Interviewer: Which surface of this HTH arsR-type domain-containing protein does the nanobody cover?

The target is: MLFNHQRITIISVRRPKYKNINQELQFFGTSLGLFNLRDKDKSCFRVFIELLKSAKLKRPVSSDELAYKLNLSRGTVIHHINKLMESGIVINEGRKYMLRVENLKELIEEIENDLKSTCENLKKVANEIDQSLGL

The starting nanobody is: QVQLVESGGGLVQPGGSLRLSCAASGFTVSNHDMTWVRQAPGKGPEWIAVIFRRGRISRTDSTKGRFTISRDNAKNTLYLQMTSLKPEDTALYYCAKLRGIFYGGGIDYRGPGTQVTVSS

This is the structural model for those sequences.
């Protein structure tokens, strides 16, 4: 089995001054490294939003459905889906895709829980090393 | 040590039913996203169903609602209830614990699987 590394990058981004839903969604997605701030057409962001809508409806979606709804090529949709799957946020079932969470708060809570577990494991290893070194 | 052990497979006639069990040790099933996957000879693995940590369930359309995932937290066990079985359901079925989202997702641990054979 391949050795796996973490796939989510968390970026410190200045929160926008306005309480505009699009700006808050952009802040959210940028903070998780899901899209580039210079991405003018915001296609990864638009794919992510459609997946959130599908999660609310509890229905996985296909790349063809996403391409049609977003007026994007299937190749562009698949590219963004692959990036989201590398981040661990999206899972696939055959030809359909869904988020592993039902909402954005849940997503952050799952990431926080995972990070906490990593830190706890590192603390255990650090303690073992400290004991071995007489620290 | 994390361990997953499936049982309940076997030979069954078309139209029959089976309940697969996946006994887990070394972790608490309800704290993780858990899934059933099947692999038929000469084919890649096919995701069947997932039960997420918080209880939400998602199932593959390919089984057309005939298979239901569940868990029993007191027994630390994952189940797959299979009904109206067809020859195309013949496969090795295994359960898996999914890796946390922060770690990139995917299968973290899987069991050796239990064989299901649907034949006259």
């Amino acid at each position: 089995m391949l050795f796996n590394h973490q796939r989510i990058t968390i970026i410190s981004v200045r929160r926008p001054k306005y309480k505009n839903i699009n700006q808050e969604l952009q802040f959210f997605g940028t903070s998780l490294g899901l899209f580039n701030l210079r991405d003018k057409d915001k296609s990864c962001f638009r794919v992510f939003i459609e997946l959130l809508k599908s999660a609310k409806l509890k229905r996985p979606v296909s790349s063809d459905e996403l391409a049609y709804k977003l007026n994007l090529s299937r190749g562009t949709v698949i590219h963004h889906i692959n990036k989201l799957m590398e981040s661990g946020i999206v899972i696939n079932e055959g030809r359909k895709y869904m988020l592993r969470v039902e909402n954005l708060k849940e997503l952050i809570e799952e990431i926080e829980n995972d990070l906490k577990s990593t830190c706890e494991n590192l603390k255990k290893v650090a303690n073992e090393i400290d004991q071995s070194l007489g620290l | 040590q994390v361990q997953l052990v499936e049982s309940g497979g076997g030979l069954v006639q078309p139209g029959g039913s089976l309940r697969l069990s996946c006994a887990a040790s070394g972790f608490t099933v309800s704290n993780h996203d858990m899934t059933w996957v099947r692999q038929a000879p000469g084919k890649g693995p096919e995701w069947i169903a997932v039960i997420f940590r918080r209880g939400r369930i998602s199932r593959t359309d390919s089984t057309k609602g005939r298979f239901t995932i569940s868990r029993d937290n007191a027994k630390n066990t994952l189940y797959l209830q299979m009904t109206s079985l067809k020859p195309e359901d013949t496969a090795l079925y295994y359960c898996a614990k999914l890796r946390g989202i922060f770690y990139g997702g995917g299968i973290d641990y899987r069991g050796p699987g239990t064989q299901v054979t649907v034949s006259s």

Designer: It covers strands carrying target I91, E93 and M98, a loop around R100, and a helix running through E106, E110, D114 and L115. Each chain is numbered sequentially, without an antibody scheme. The structures and binding outcomes are all predictions, with no experimental measurements behind them.

Interviewer: Binder G104 in CDR3 grazes target M85 through G88. What does G104L do?

Designer: It is predicted to weaken binding greatly, and no reliable pose emerges. There may be too little room for leucine. The start remains the running best.

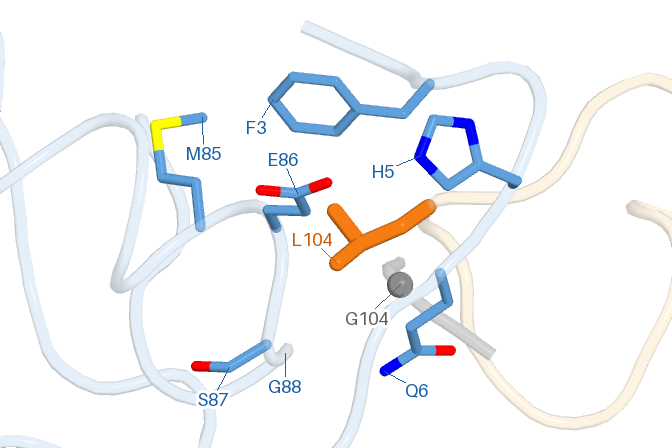
G104L near target M85 through G88, with the old side chain gray, the new one orange and target residues blue. In every panel, a dashed line is a polar contact in that particular model; the text goes by what most predictions agree on, which may be fewer bonds.

Interviewer: Binder R59 in CDR2 has no consistent target contact. What about R59V?

Designer: Predicted affinity is higher, and this becomes the running best. Valine has no lasting contact either, so the contacts don't explain the gain.

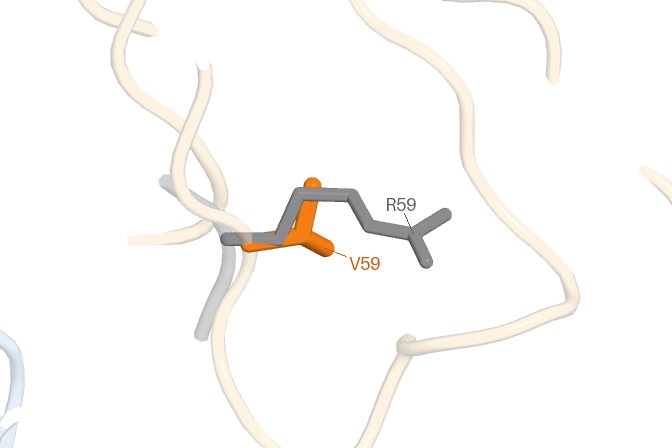
R59V, with no target residue close enough to draw.

Interviewer: And R54N with R99K? Binder R54 lies against target E106 and forms salt bridges with E109 and E110, while binder R99 hydrogen-bonds through its backbone to target R100.

Designer: Predicted affinity is much lower, so both arginines stay. The pose is uncertain. Neutral asparagine probably suits the acidic helix poorly, though this design cannot separate the two replacements.

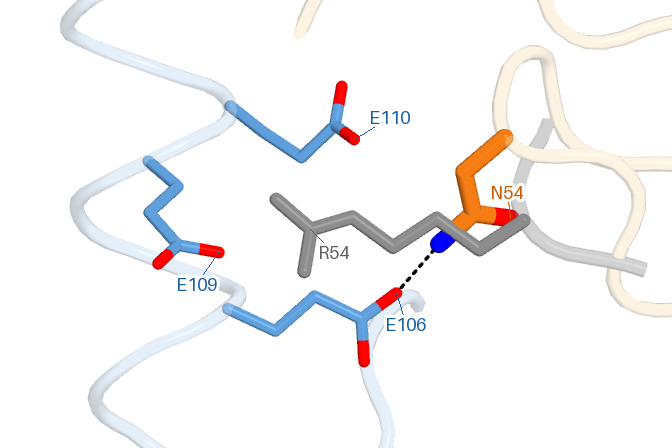
R54N beside target E106, E109 and E110.

Interviewer: Binder D33 in CDR1 forms a salt bridge with target R100. How does D33L fare?

Designer: It is predicted to weaken binding sharply and is dropped. No dependable complex appears, plausibly because leucine offers that arginine no countercharge.

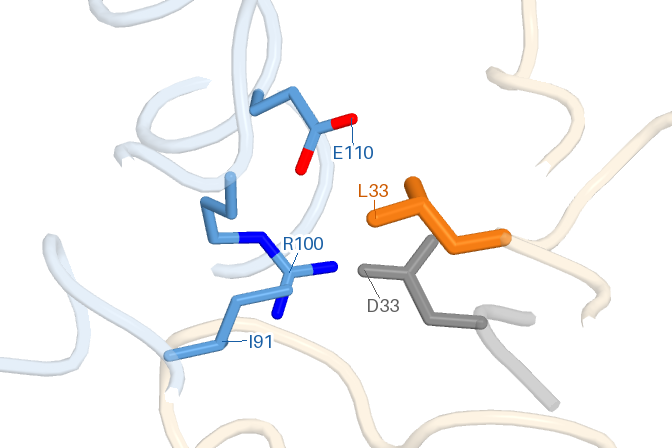
D33L with target I91, R100 and E110.

Interviewer: Suppose D33Y replaces that salt-bridging aspartate, together with R56Y. Binder R56 hydrogen-bonds to the backbone of target L99 and R100 and rests against E102.

Designer: The pair has far lower predicted affinity than the running best, with no clear placement. Tyrosine probably reproduces neither aspartate's charge pairing nor arginine's hydrogen bonding, but either replacement could be responsible.

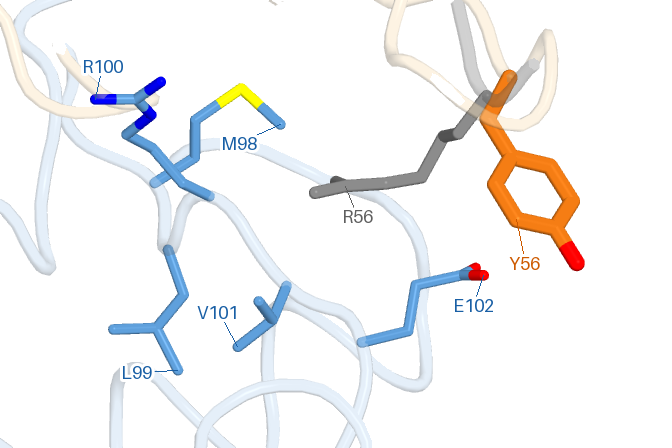
R56Y laid onto the earlier design's pose, beside target M98 through E102.

Interviewer: What about F52E with G100Y? Binder F52 sits against target I91, M98 and R100, and binder G100 just brushes target R100 and D114.

Designer: Together they are predicted to weaken binding severely, and neither is kept. The complex is unresolved. Glutamate may be costly on a largely hydrophobic patch, tyrosine may crowd CDR3, or both.

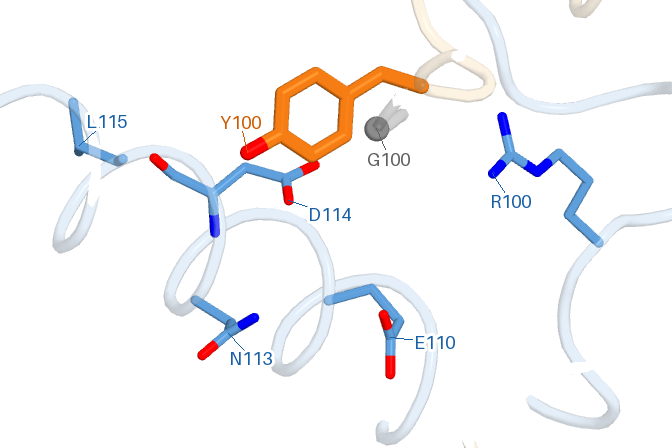
G100Y laid onto the earlier design's pose, near target R100, E110 and D114.

Interviewer: Binder F102 contacts target I111, D114 and L115, and its backbone hydrogen-bonds to D114. What happens with F102H?

Designer: Predicted affinity falls far below the running best, without a trustworthy pose. Histidine keeps a ring but is more polar, which probably suits those aliphatic neighbours less well.

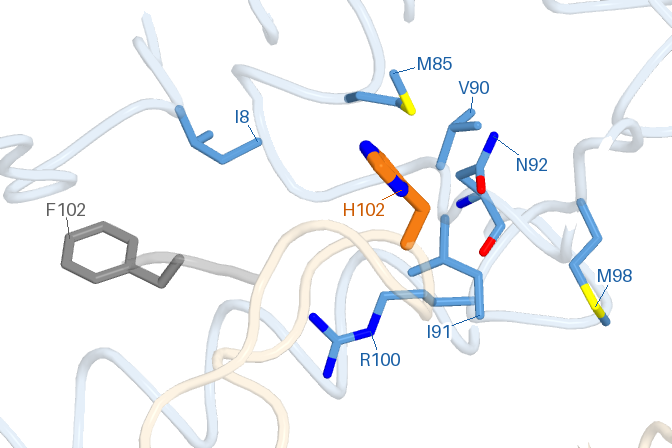
F102H laid onto the earlier design's pose, with target residues including M85, I91, M98 and R100.

Interviewer: How about R56E alone, replacing the binder arginine that bonds to the target loop's backbone?

Designer: A large weakening of binding is predicted, so arginine stays. No convincing arrangement emerges. Glutamate cannot donate those hydrogen bonds, and its charge may repel target E102.

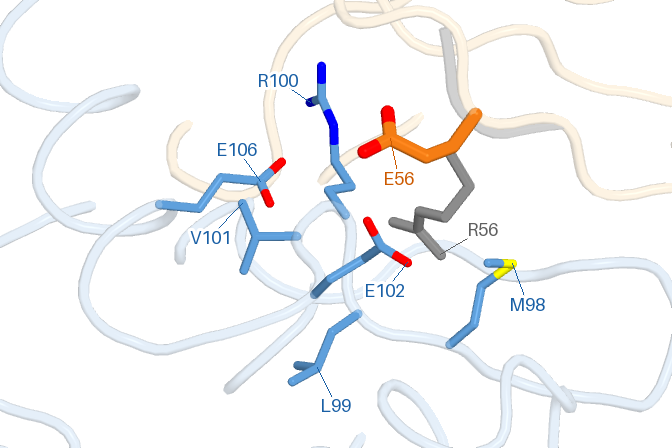
R56E laid onto the earlier design's pose, near target L99, R100, E102 and E106.

Interviewer: Binder G105 lightly touches target G88 and R100, and binder G106 skims that same arginine. What do G105A and G106A do together?

Designer: They give much lower predicted affinity, and both glycines stay. The placement is unreliable. Even methyl groups may crowd this stretch or restrict its backbone, though it is unclear which position matters.

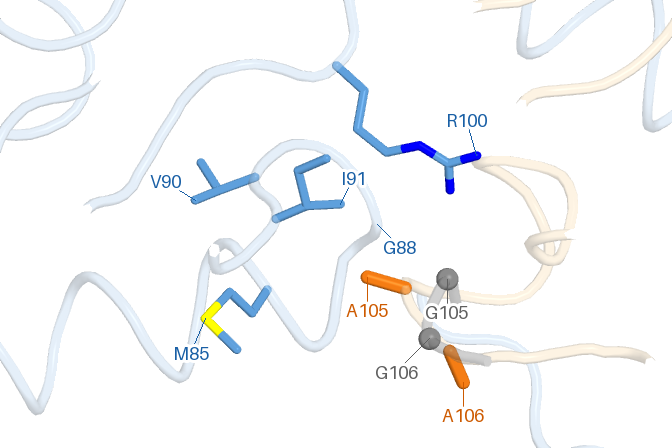
G105A and G106A near target M85, G88, I91 and R100.

Interviewer: What does R54Y do to the binder, where arginine meets target E106, E109 and E110?

Designer: It is predicted to weaken binding greatly and is set aside. No credible pose results. Tyrosine, like asparagine, removes the positive charge, which suggests that these glutamates favor a cationic partner.

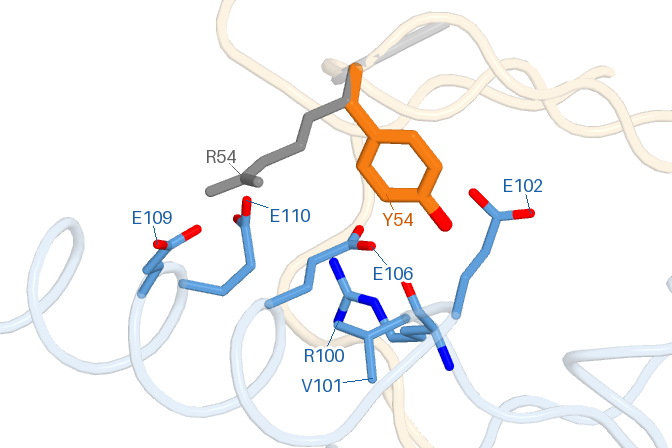
R54Y laid onto the earlier design's pose, facing target E106, E109 and E110.

Interviewer: And F102T, replacing the binder ring beside target I111, D114 and L115?

Designer: Against the running best, predicted affinity is far lower, and the binding geometry is unclear. Threonine is probably too short and polar to cover that patch.

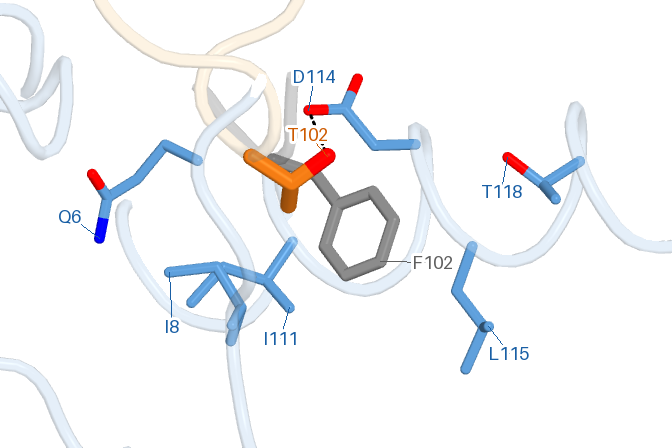
F102T among target I8, I111, D114 and L115.

Interviewer: Binder S58 rests on target M98. What if S58N is combined with F102L at that same helical patch?

Designer: The pair is predicted to strengthen binding and joins R59V in the running best. Binder N58 touches target P60 as well as M98. Binder L102 keeps the backbone hydrogen bond and lies against target D114 and L115, but no longer I111, while binder Y103 loses its packing against target T118. Asparagine's reach may help, and leucine may preserve enough hydrophobic cover, but neither can be credited alone.

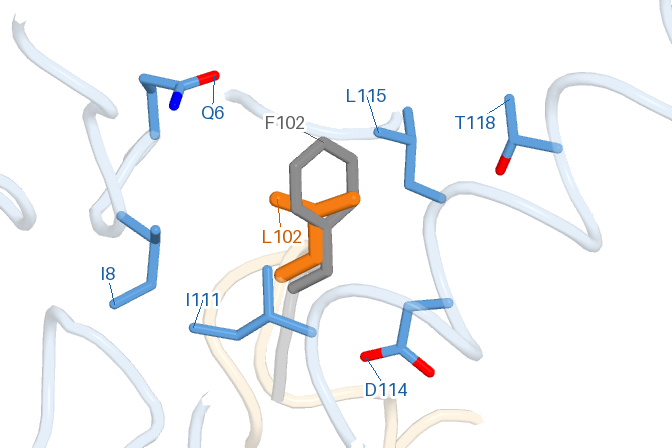
F102L with target I111, D114, L115 and T118.

Interviewer: Binder G104 now brushes target H5 and R7 as well as M85 through G88. How does G104Y fare?

Designer: Predicted affinity drops steeply, so glycine stays. As with leucine here, there is no dependable pose, suggesting tight space or a backbone shape that favors glycine.

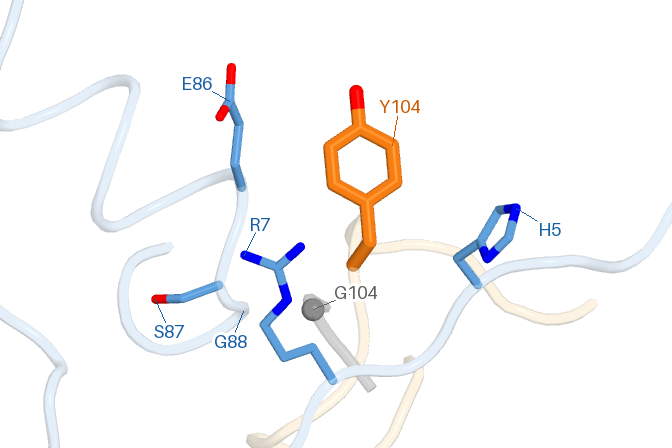
G104Y near target H5, R7, E86, S87 and G88.

Interviewer: Consider R56Q with L102M. Binder R56 still bonds to the target loop, and binder L102 meets target D114 and L115.

Designer: That design is predicted to bind far more weakly, and neither replacement is kept. Its placement is uncertain. Losing arginine fits the other results at binder position 56, although methionine could contribute.

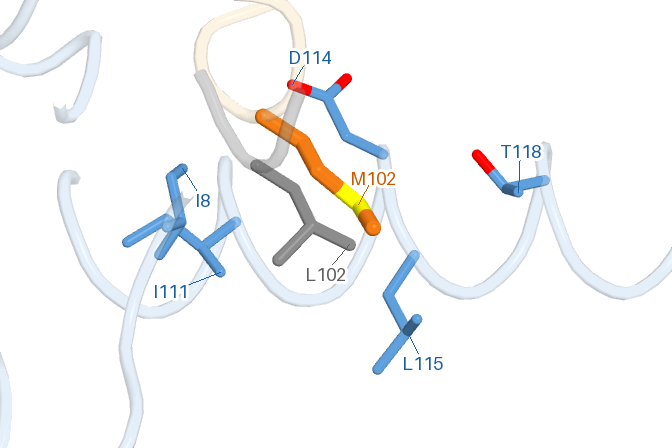
L102M beside target I8, I111, D114 and L115.

Interviewer: What about R56P, at the binder position contacting target L99, R100 and E102?

Designer: Much lower predicted affinity leaves the running best unchanged. No reliable complex emerges. Proline has no side-chain donors for the target backbone and may also distort CDR2.

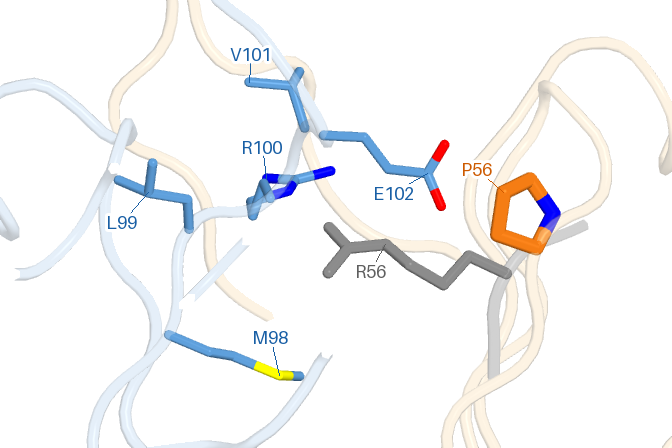
R56P alongside target M98 through E102.

Interviewer: Binder I107 in CDR3 makes no persistent target contact. What does I107F do?

Designer: It is predicted to strengthen binding and is carried forward. Phenylalanine has no regular contact either, but binder V50 now lies against target I91 and E93 and hydrogen-bonds through its backbone to E93. The effect may be indirect, through a shift in how the nanobody sits.

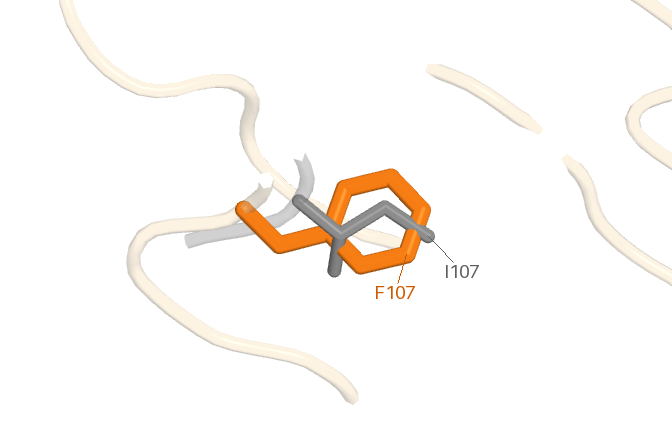
I107F, with no target residue near enough to show.

Interviewer: And L102V, where the binder leucine touches target D114 and L115?

Designer: Predicted affinity is much lower, so leucine stays. Valine keeps those contacts and the backbone hydrogen bond, and adds target I8 and I111. Elsewhere, however, binder V50 loses its hold on target E93, and binder I101 loses target I89. The shorter, branched side chain may seat itself at the expense of the wider interface.

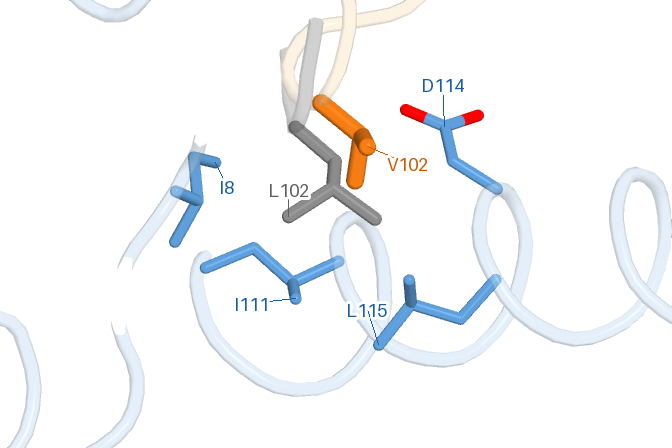
L102V with target I8, I111, D114 and L115.

Interviewer: Which design is best overall?

Designer: The one carrying R59V, S58N, F102L and I107F. Its predicted affinity is far higher than the start's, and its modelled interface is moderately confident.

Its sequence is: QVQLVESGGGLVQPGGSLRLSCAASGFTVSNHDMTWVRQAPGKGPEWIAVIFRRGRINVTDSTKGRFTISRDNAKNTLYLQMTSLKPEDTALYYCAKLRGILYGGGFDYRGPGTQVTVSS

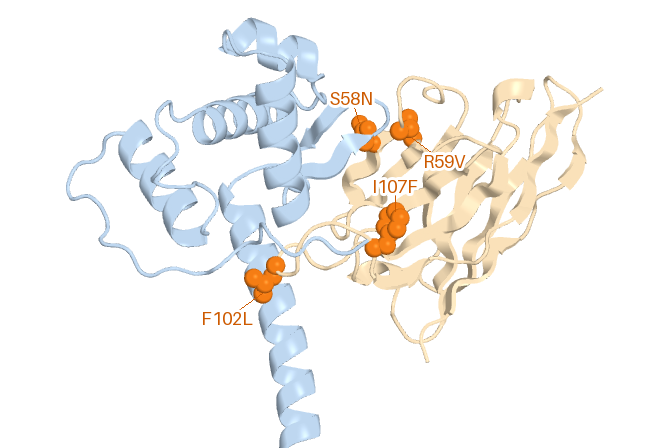
The whole final complex, with the target pale blue, the binder pale orange and side chains that differ from the start as orange spheres.

Interviewer: What does this target want from a binder?

Designer: The predictions favor matched charges and hydrogen bonds: binder D33 against target R100, binder R54 against target E109 and E110, and binder R56 along the target loop's backbone. Binder R53 also pairs with target E110, though no replacement probes it.

Hydrophobic contacts surround these. Binder W47, V50 and F52 cover the strand around target I91, while binder I101, L102 and Y103 meet the helix around target D114. At binder position 102, the predictions favor leucine, alongside N58, or phenylalanine over histidine, threonine or valine. They also favor binder V59 and F107, despite their lack of steady target contacts.

They argue against removing the charges at binder positions 33, 54 and 56, adding bulk at 104, or replacing the glycines at 105 and 106 together with alanine. Extra local contacts can accompany lower predicted affinity, so each replacement is best judged across the whole interface.